Designing a minibinder against a CYTH domain-containing protein from Acidimicrobiia

Target sequence: MEDRRPGSGRYARLEREQRWVLDSVPTEARPRAEIVDRYLLGTRLRLRRMTSSDGLVLKLGQKVRVEATDPERVMVTSIYLSPEEFDVLATLPAAEIAKSRFVLPWGTGALAVDRFHGRLRGLVLAEIELGADDELLDPPPFARADVTHDDRYSGGELASATASEIAALLQRWI

Starting binder sequence: MTEEEKEKERKIKLMNIRSYLHGIVLAYADIRDNPDMSEEEFKGTVDMMIDFAKKAGENYEELKKL

Structure prediction before any mutation:
């Protein structure tokens, strides 16, 4: 019988990513989207509005680690929302992040490069999705640090970080 | 189209309009907050803002038909 717990749903998919902190958006990266994420307090749920040339994405997401000690592998469930559903969920208490997403072709895939706004201003993160069995990639030459295994750089942790925690994150790579 | 279908389409168009307009605001904030932005990045960002403005206008024209 299928286990009916978070991350075990029929539509949950394995995602695997590497992540790096950067000094700046690489000059070859192209603007792709504007993203507002609301991390619903007390949950593993993220409400996303993503605006791009390809249209609008309104989405509720849940991420659950496969193994507690392996943050690069998560089971992701995504539910596309109507405007009404989005607006109802948007009334829930949340910690909010806004970021501009750029894209840079990289190897056989692409880097998503996010420049954060507001209280996270100065933070630039790159991420790349890996296949389940792919070898880890070498860091891009413009990367300052590999933060794949640093939970402080997860979206949920960034959204709830205090001013002193943010200052420490930004100053660390200098 | 039924009235129910029209109402759903109206909500989609309104969400699109407000989202494209908010996207422009965020893109502008990125320009304001990053004065050392390269010329290439600046042009790409402004191009995206103009595209968002166009799409907001297109959604408004469709909304008027509903």

The 66-residue binder laid two helices against a site built largely from strands. There the target offered nonpolar side chains, including Leu56, Leu58 and Phe102, among charged ones such as Glu34, Arg49, Arg115 and Arg121, with a short helix carrying Pro83 and Asp87 at one edge. All structures here were computed rather than measured, so every effect on binding is a prediction. Mutations always refer to the binder, and each variant was built from and compared with the incumbent, the best design so far.

1. Gly23Asp/Phe52Trp was a far poorer predicted binder than the starting design. In the first helix, Gly23 had just grazed target Glu34, while Phe52 in the second had rested on target Thr51 and Ser52. The variant could not be placed reliably, so its contacts were unknown. Aspartate may have brought unwelcome bulk and negative charge beside the target's glutamate.

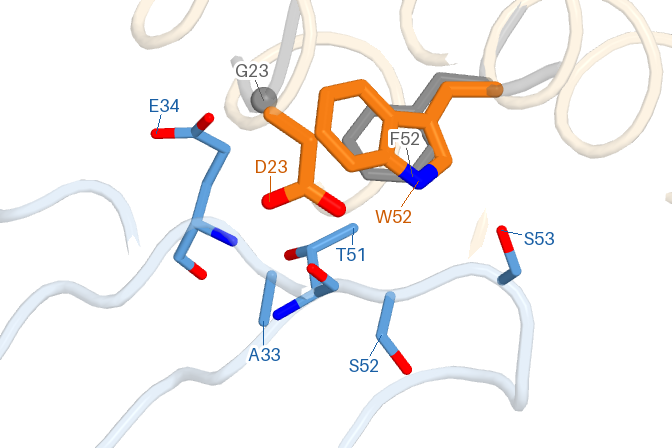
Gly23Asp/Phe52Trp laid onto the earlier pose near target Glu34, Thr51 and Ser52, with old side chains gray, new ones orange and target residues blue. Each close-up shows one of several predicted models, with close polar atoms joined by dashes; the text goes by what most predictions agree on, which may be fewer bonds.

2. Met15Phe/His22Asp ranked higher and became the incumbent. Phe15, in the first helix, kept methionine's contacts with target Leu56, Leu58 and Pro83 and also reached Phe86 and Asp87. Asp22 replaced histidine's hydrogen bond to target Arg49 with a salt bridge, although binder Lys11 lost its bridge to target Glu84. Fuller coverage of a hydrophobic patch and better charge pairing were both plausible causes.

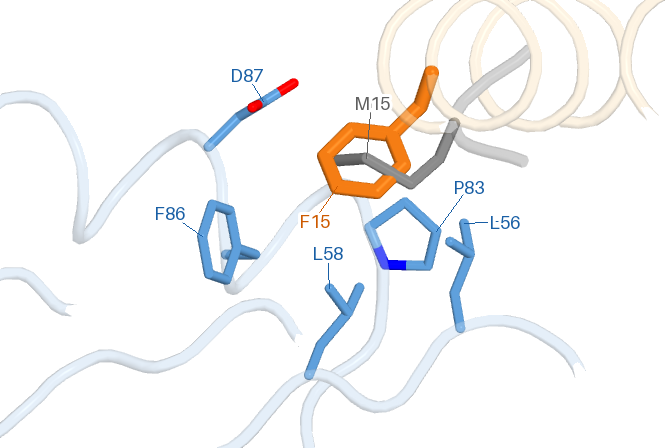
Met15Phe beside target Leu56, Leu58, Pro83, Phe86 and Asp87.

3. Phe15Val/Asn34His badly underperformed in silico. Of the phenylalanine's partners, Val15 retained only target Pro83, and binder Asn16 and Tyr20 lost touch with target Leu56. His34, in the loop between the helices, lay against target Arg115 as asparagine had. Valine was probably too short to cover the patch, though the histidine may have shared the blame.

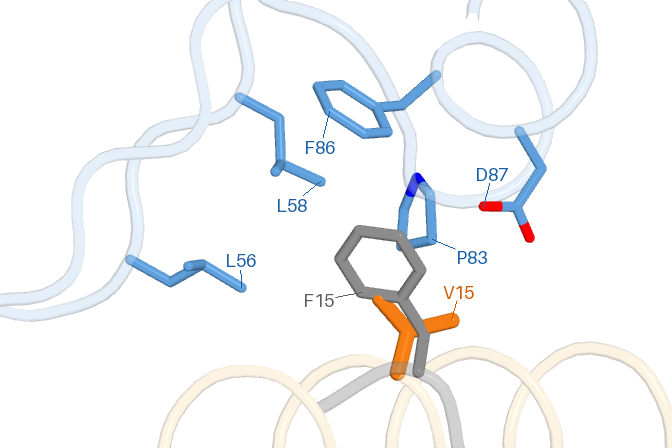
Phe15Val with target Leu56, Leu58, Pro83 and Phe86.

4. Leu26Ile/Lys55Leu ranked about level, leaving the incumbent in place. Ile26, midway along the first helix, leaned on target Glu34 just as leucine had. In the second helix, Leu55 still touched target Ser53 but could not make lysine's hydrogen bond to its backbone. That bond appeared dispensable, perhaps because binder Asp51 gained one to the same serine.

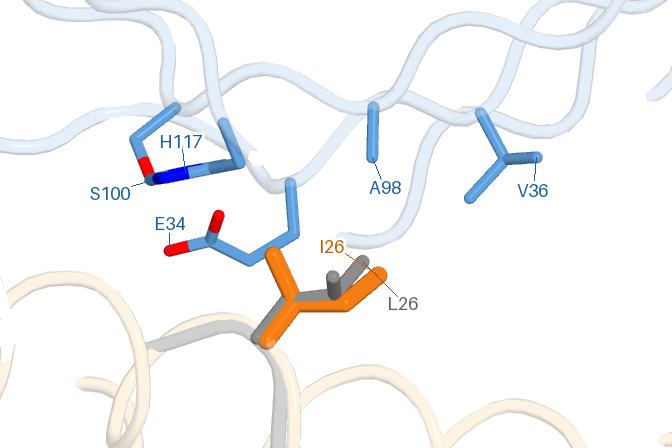
Leu26Ile near target Glu34, Val36 and Ala98.

5. Leu26Lys/Phe52His was a poorer predicted binder. Lys26 kept the contact with target Glu34 and reached Ala98, but brought a positive charge close to target Arg49. His52 stayed on target Thr51 and Ser52, adding a hydrogen bond to the threonine. Charge repulsion or the loss of nonpolar surface may have outweighed these additions.

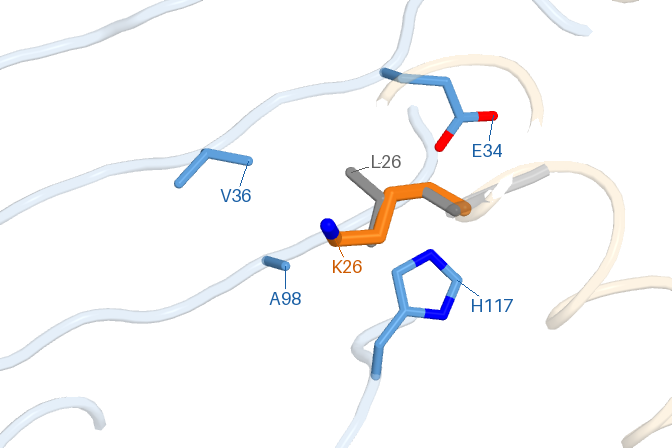
Leu26Lys near target Glu34, Val36 and Ala98.

6. Asn34Leu/Ser38Leu, both in the connecting loop, ranked much lower. Leu34 preserved the contact with target Arg115, and Leu38 settled against target Thr27, which serine had only brushed. Nearby, binder Asp30 left target His117 and gained a hydrogen bond to Ser100, but came close to the like-charged Glu34. These shifts did not clearly explain so large a drop; the loop may have needed its polar residues to hold its shape.

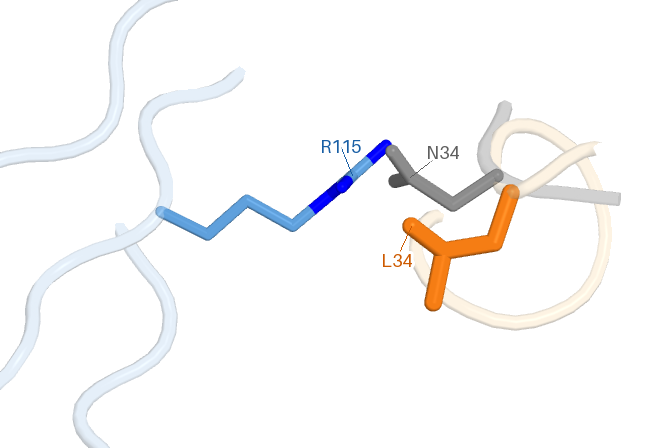
Asn34Leu beside target Arg115.

7. Asn16Ile/Arg18Asn, in the first helix, made no clear difference in silico. Ile16 only skimmed target Leu56, against which asparagine had packed. Asn18 gave up arginine's salt bridge to target Asp87 and found no lasting partner. Neither original contact seemed essential, but the incumbent stayed.

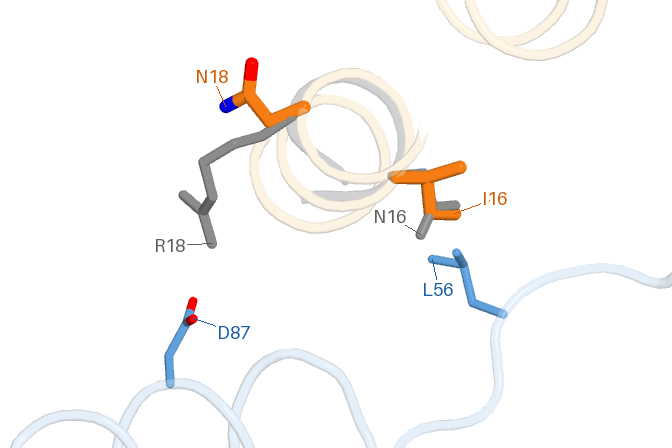
Asn16Ile/Arg18Asn with target Leu56 and Asp87.

8. Ile12Leu/Asp33Lys underperformed the incumbent in silico. Leu12 maintained isoleucine's contact with target Pro83. At the far end of the first helix, Asp33 had formed a salt bridge with target Arg121, whereas Lys33 set a positive charge against it. Turning attraction into repulsion was the likelier cause.

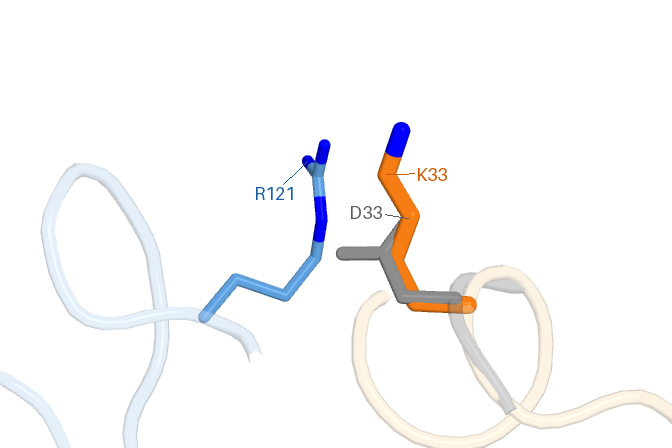
Asp33Lys facing target Arg121.

9. Asp30Asn/Glu41Asn was a better predicted binder and was carried forward. Both positions gave up salt bridges to target Arg115. Asn30 hydrogen-bonded to it instead and lay against target Ser100, Phe102 and His117. Asn41, early in the second helix, remained on target Phe102 and gained hydrogen bonds to the backbone of target Pro26, Thr27 and Ala29. An amide can both donate and accept such bonds, which may have suited this target loop better than a carboxylate.

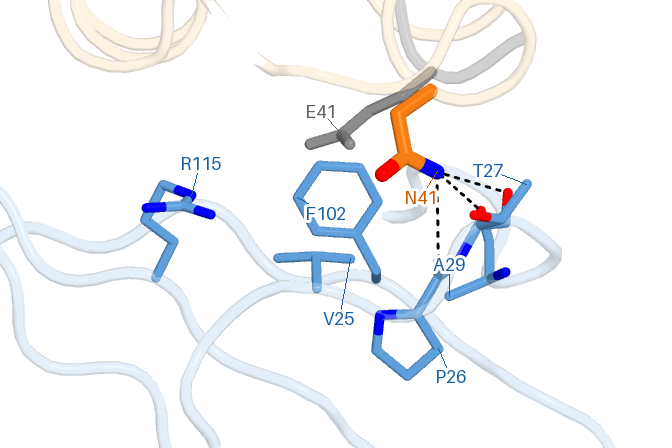
Glu41Asn among target Pro26, Thr27, Ala29, Phe102 and Arg115.

10. With Leu14Lys/Ala29Asp/Arg32Glu, all in the first helix, the ranking hardly moved and the incumbent stood. Leu14 had made no stable target contact, Ala29 had just brushed target His117, and Arg32 had sat near the like-charged target Arg121. None of the replacements engaged the target consistently, so removing that repulsion brought no evident benefit.

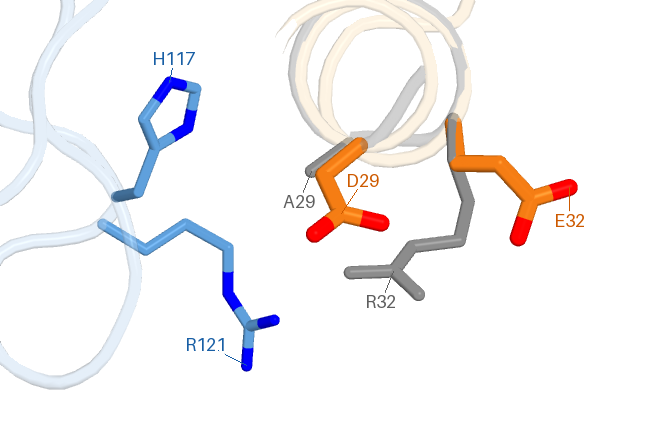
Ala29Asp/Arg32Glu near target His117 and Arg121.

11. Asp22Arg/Asn41Val ranked far lower. Arg22 touched target Val36 and found a salt bridge with Glu96, but now confronted Arg49 with a like charge where aspartate had paired with it. Val41 still met target Phe102, yet its side chain could not hydrogen-bond to the target loop's backbone. Either loss could have driven the decline.

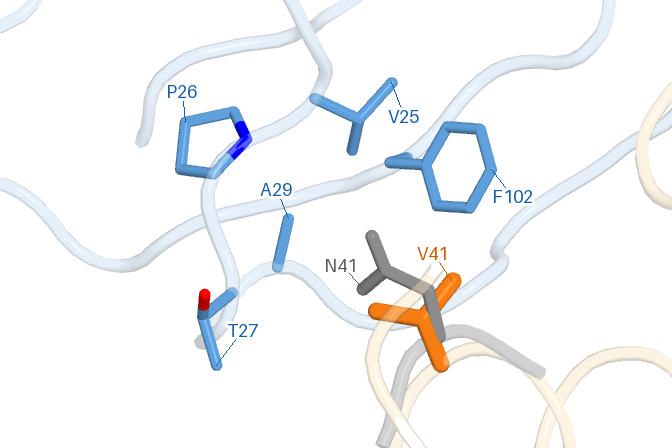
Asn41Val beside target Pro26, Thr27, Ala29 and Phe102.

12. Phe52Trp/Lys55Trp performed much like the incumbent in silico and was not kept. Trp52 preserved contacts with target Glu34, Thr51 and Ser52 and added a hydrogen bond to the Ser52 backbone. Trp55 rested on target Ser53 in place of lysine's backbone bond. Since tryptophan was tolerated at 52 here, Gly23Asp became the stronger suspect in the first variant.

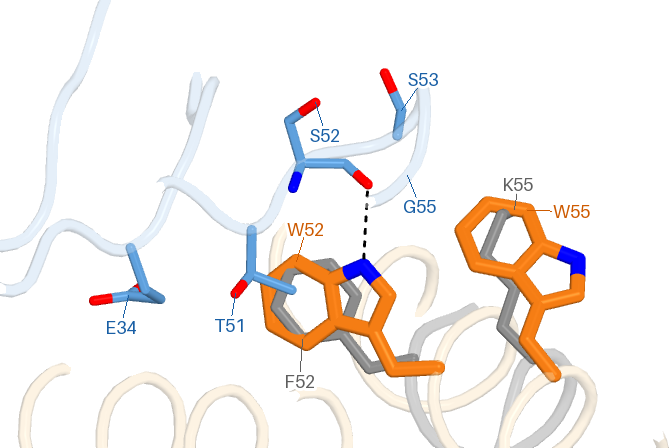
Phe52Trp/Lys55Trp near target Glu34, Thr51, Ser52 and Ser53.

13. Val25Arg/Asn30Asp/Ala56Ile outperformed the incumbent in silico and replaced it. The restored Asp30 regained its salt bridge to target Arg115 and stayed on Ser100 and His117, while leaving Phe102. Positions 25 and 56, one in each helix, had no persistent target contact before or after. The bridge may have helped, though indirect effects of the other mutations could not be excluded. The result also suggested that Asn41 had supplied the gain in variant 9.

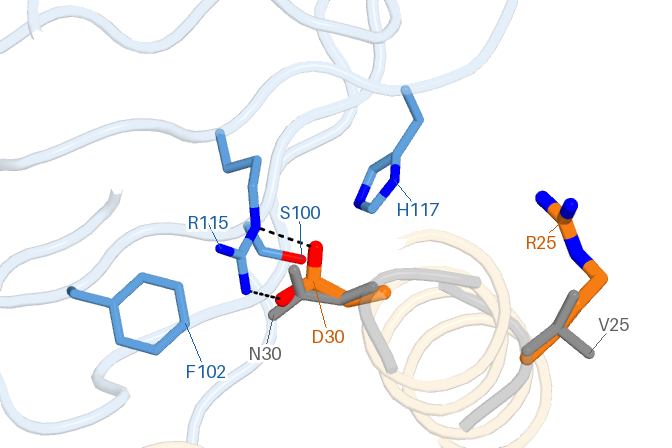
Val25Arg/Asn30Asp with target Ser100, Phe102, Arg115 and His117.

14. Ile56Val/Tyr60Leu was neither a better nor a poorer predicted binder, and the incumbent remained. Both positions lay late in the second helix and made no sustained target contact with either the old or the new side chains, consistent with the neutral result.

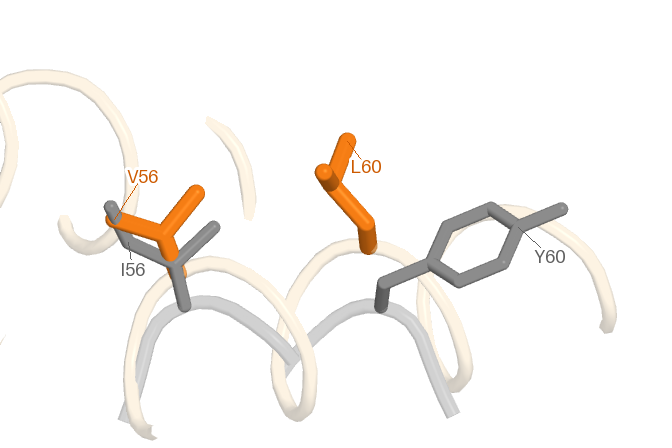
Ile56Val/Tyr60Leu, with no target residue close enough to be drawn.

15. Leu26Asn/Glu40Thr also ranked alongside the incumbent without displacing it. Asn26 held on to target Glu34 but lost leucine's contact with Ala98. At the start of the second helix, Thr40 touched target Arg30 where glutamate had met Thr27 and Glu28. Position 26 apparently did not require a hydrophobic side chain.

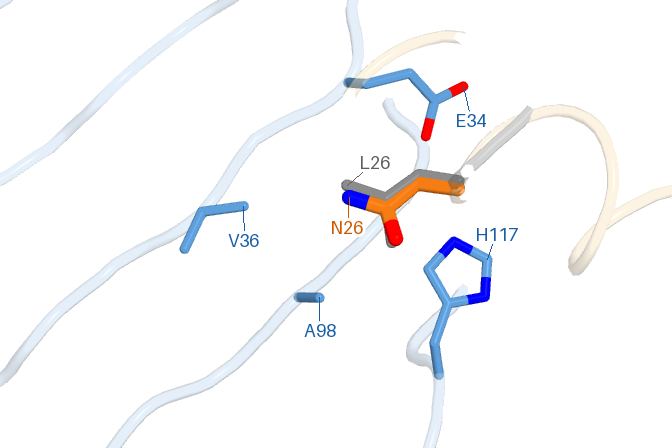
Leu26Asn near target Glu34, Val36 and Ala98.

16. Glu40Lys/Phe52Tyr left predicted binding essentially unchanged and was set aside. Lys40 lost target Thr27 but formed a salt bridge with Glu28. Tyr52 kept target Thr51 and Ser52, reached Glu34 and hydrogen-bonded to the Thr51 backbone. The new polar interactions may have done little more than replace ones with water.

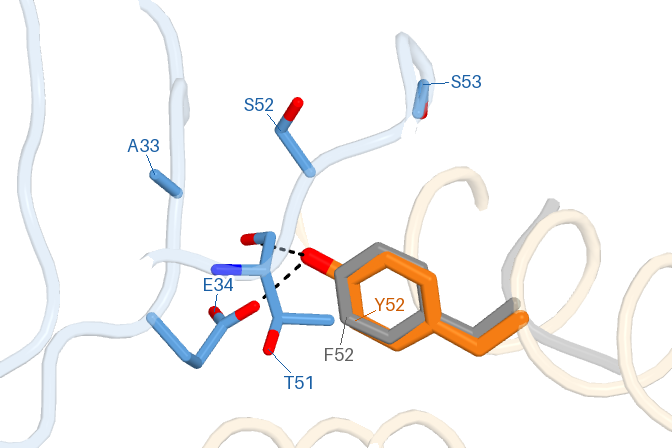
Phe52Tyr beside target Glu34, Thr51 and Ser52.

17. Gly23Asn/Glu40Thr was a much poorer predicted binder. Where glycine had scarcely met the target, Asn23 pressed against target Glu34 and Thr51 and hydrogen-bonded to Arg49, Thr51 and the Glu34 backbone. Thr40 only skirted the target loop, and binder Asn16, Tyr20 and Leu26 lost packing contacts. Because Thr40 had been tolerated in variant 15, Asn23 was the likely cause. Like aspartate, it may have crowded a spot where the helix needed to lie close.

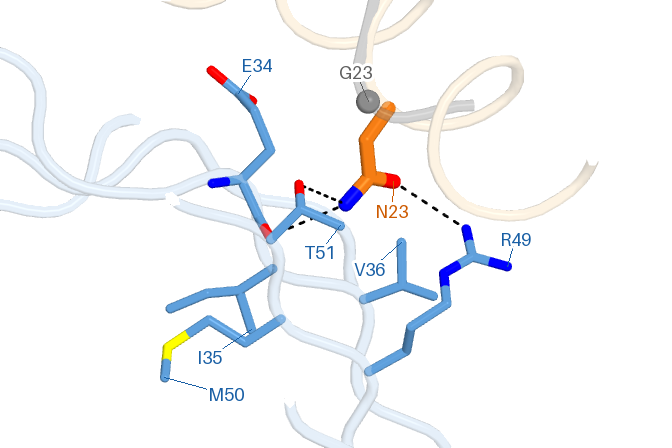
Gly23Asn against target Glu34, Arg49 and Thr51.

18. Leu26Pro/Ala27Met ranked lower. Pro26 exchanged target Glu34 and Ala98 for His117, while Met27 touched Glu34 as alanine had. Binder Asp30 no longer rested on target Ser100 or His117, and binder Asn34 left target Arg115. Proline lacks the backbone hydrogen-bond donor a helix needs and may have distorted this stretch.

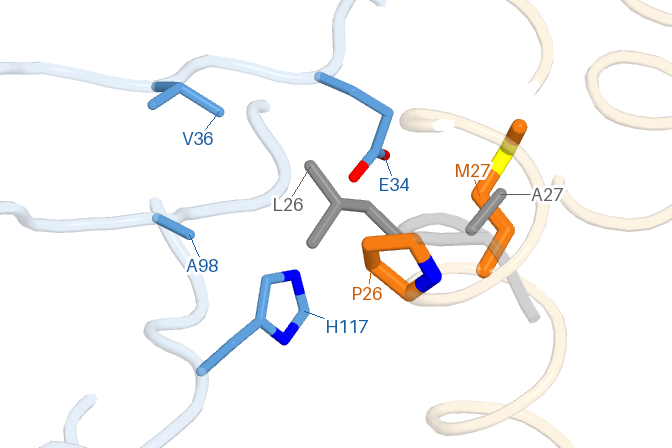
Leu26Pro/Ala27Met near target Glu34, Ala98 and His117.

The best design overall was variant 13, a far better predicted binder than the start, with a confidently modeled interface. Its net mutations were Met15Phe/His22Asp/Val25Arg/Glu41Asn/Ala56Ile.

Final binder sequence: MTEEEKEKERKIKLFNIRSYLDGIRLAYADIRDNPDMSEENFKGTVDMMIDFAKKIGENYEELKKL

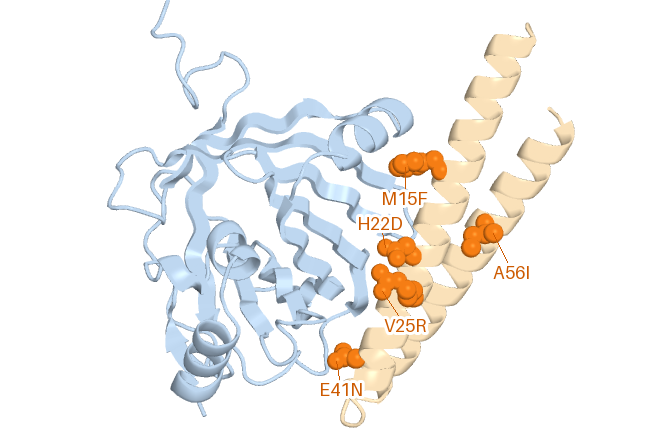
The whole final complex, with the target pale blue, the binder pale orange and side chains that differ from the start as orange spheres.

Because mutations came in groups, the preferences of this target remained inferences. The predictions favored a large aromatic residue at binder position 15, covering target Leu56, Leu58, Pro83 and Phe86, and aspartates at 22, 30 and 33, facing target Arg49, Arg115 and Arg121. They also favored asparagine at 41, bonding to the target's loop backbone, and glycine at 23, where room seemed scarce. Binder position 52 accepted phenylalanine, tyrosine or tryptophan over target Thr51 and Ser52, and position 26 accepted leucine, isoleucine or asparagine beside target Glu34.

The predictions argued against positive charge at binder positions 22, 26 and 33, valine at 15 or 41, a larger residue at 23, proline within the first helix, and leucines in place of the loop's Asn34 and Ser38. Overall, they favored well-covered hydrophobic surface and matched charges over simply adding hydrogen bonds.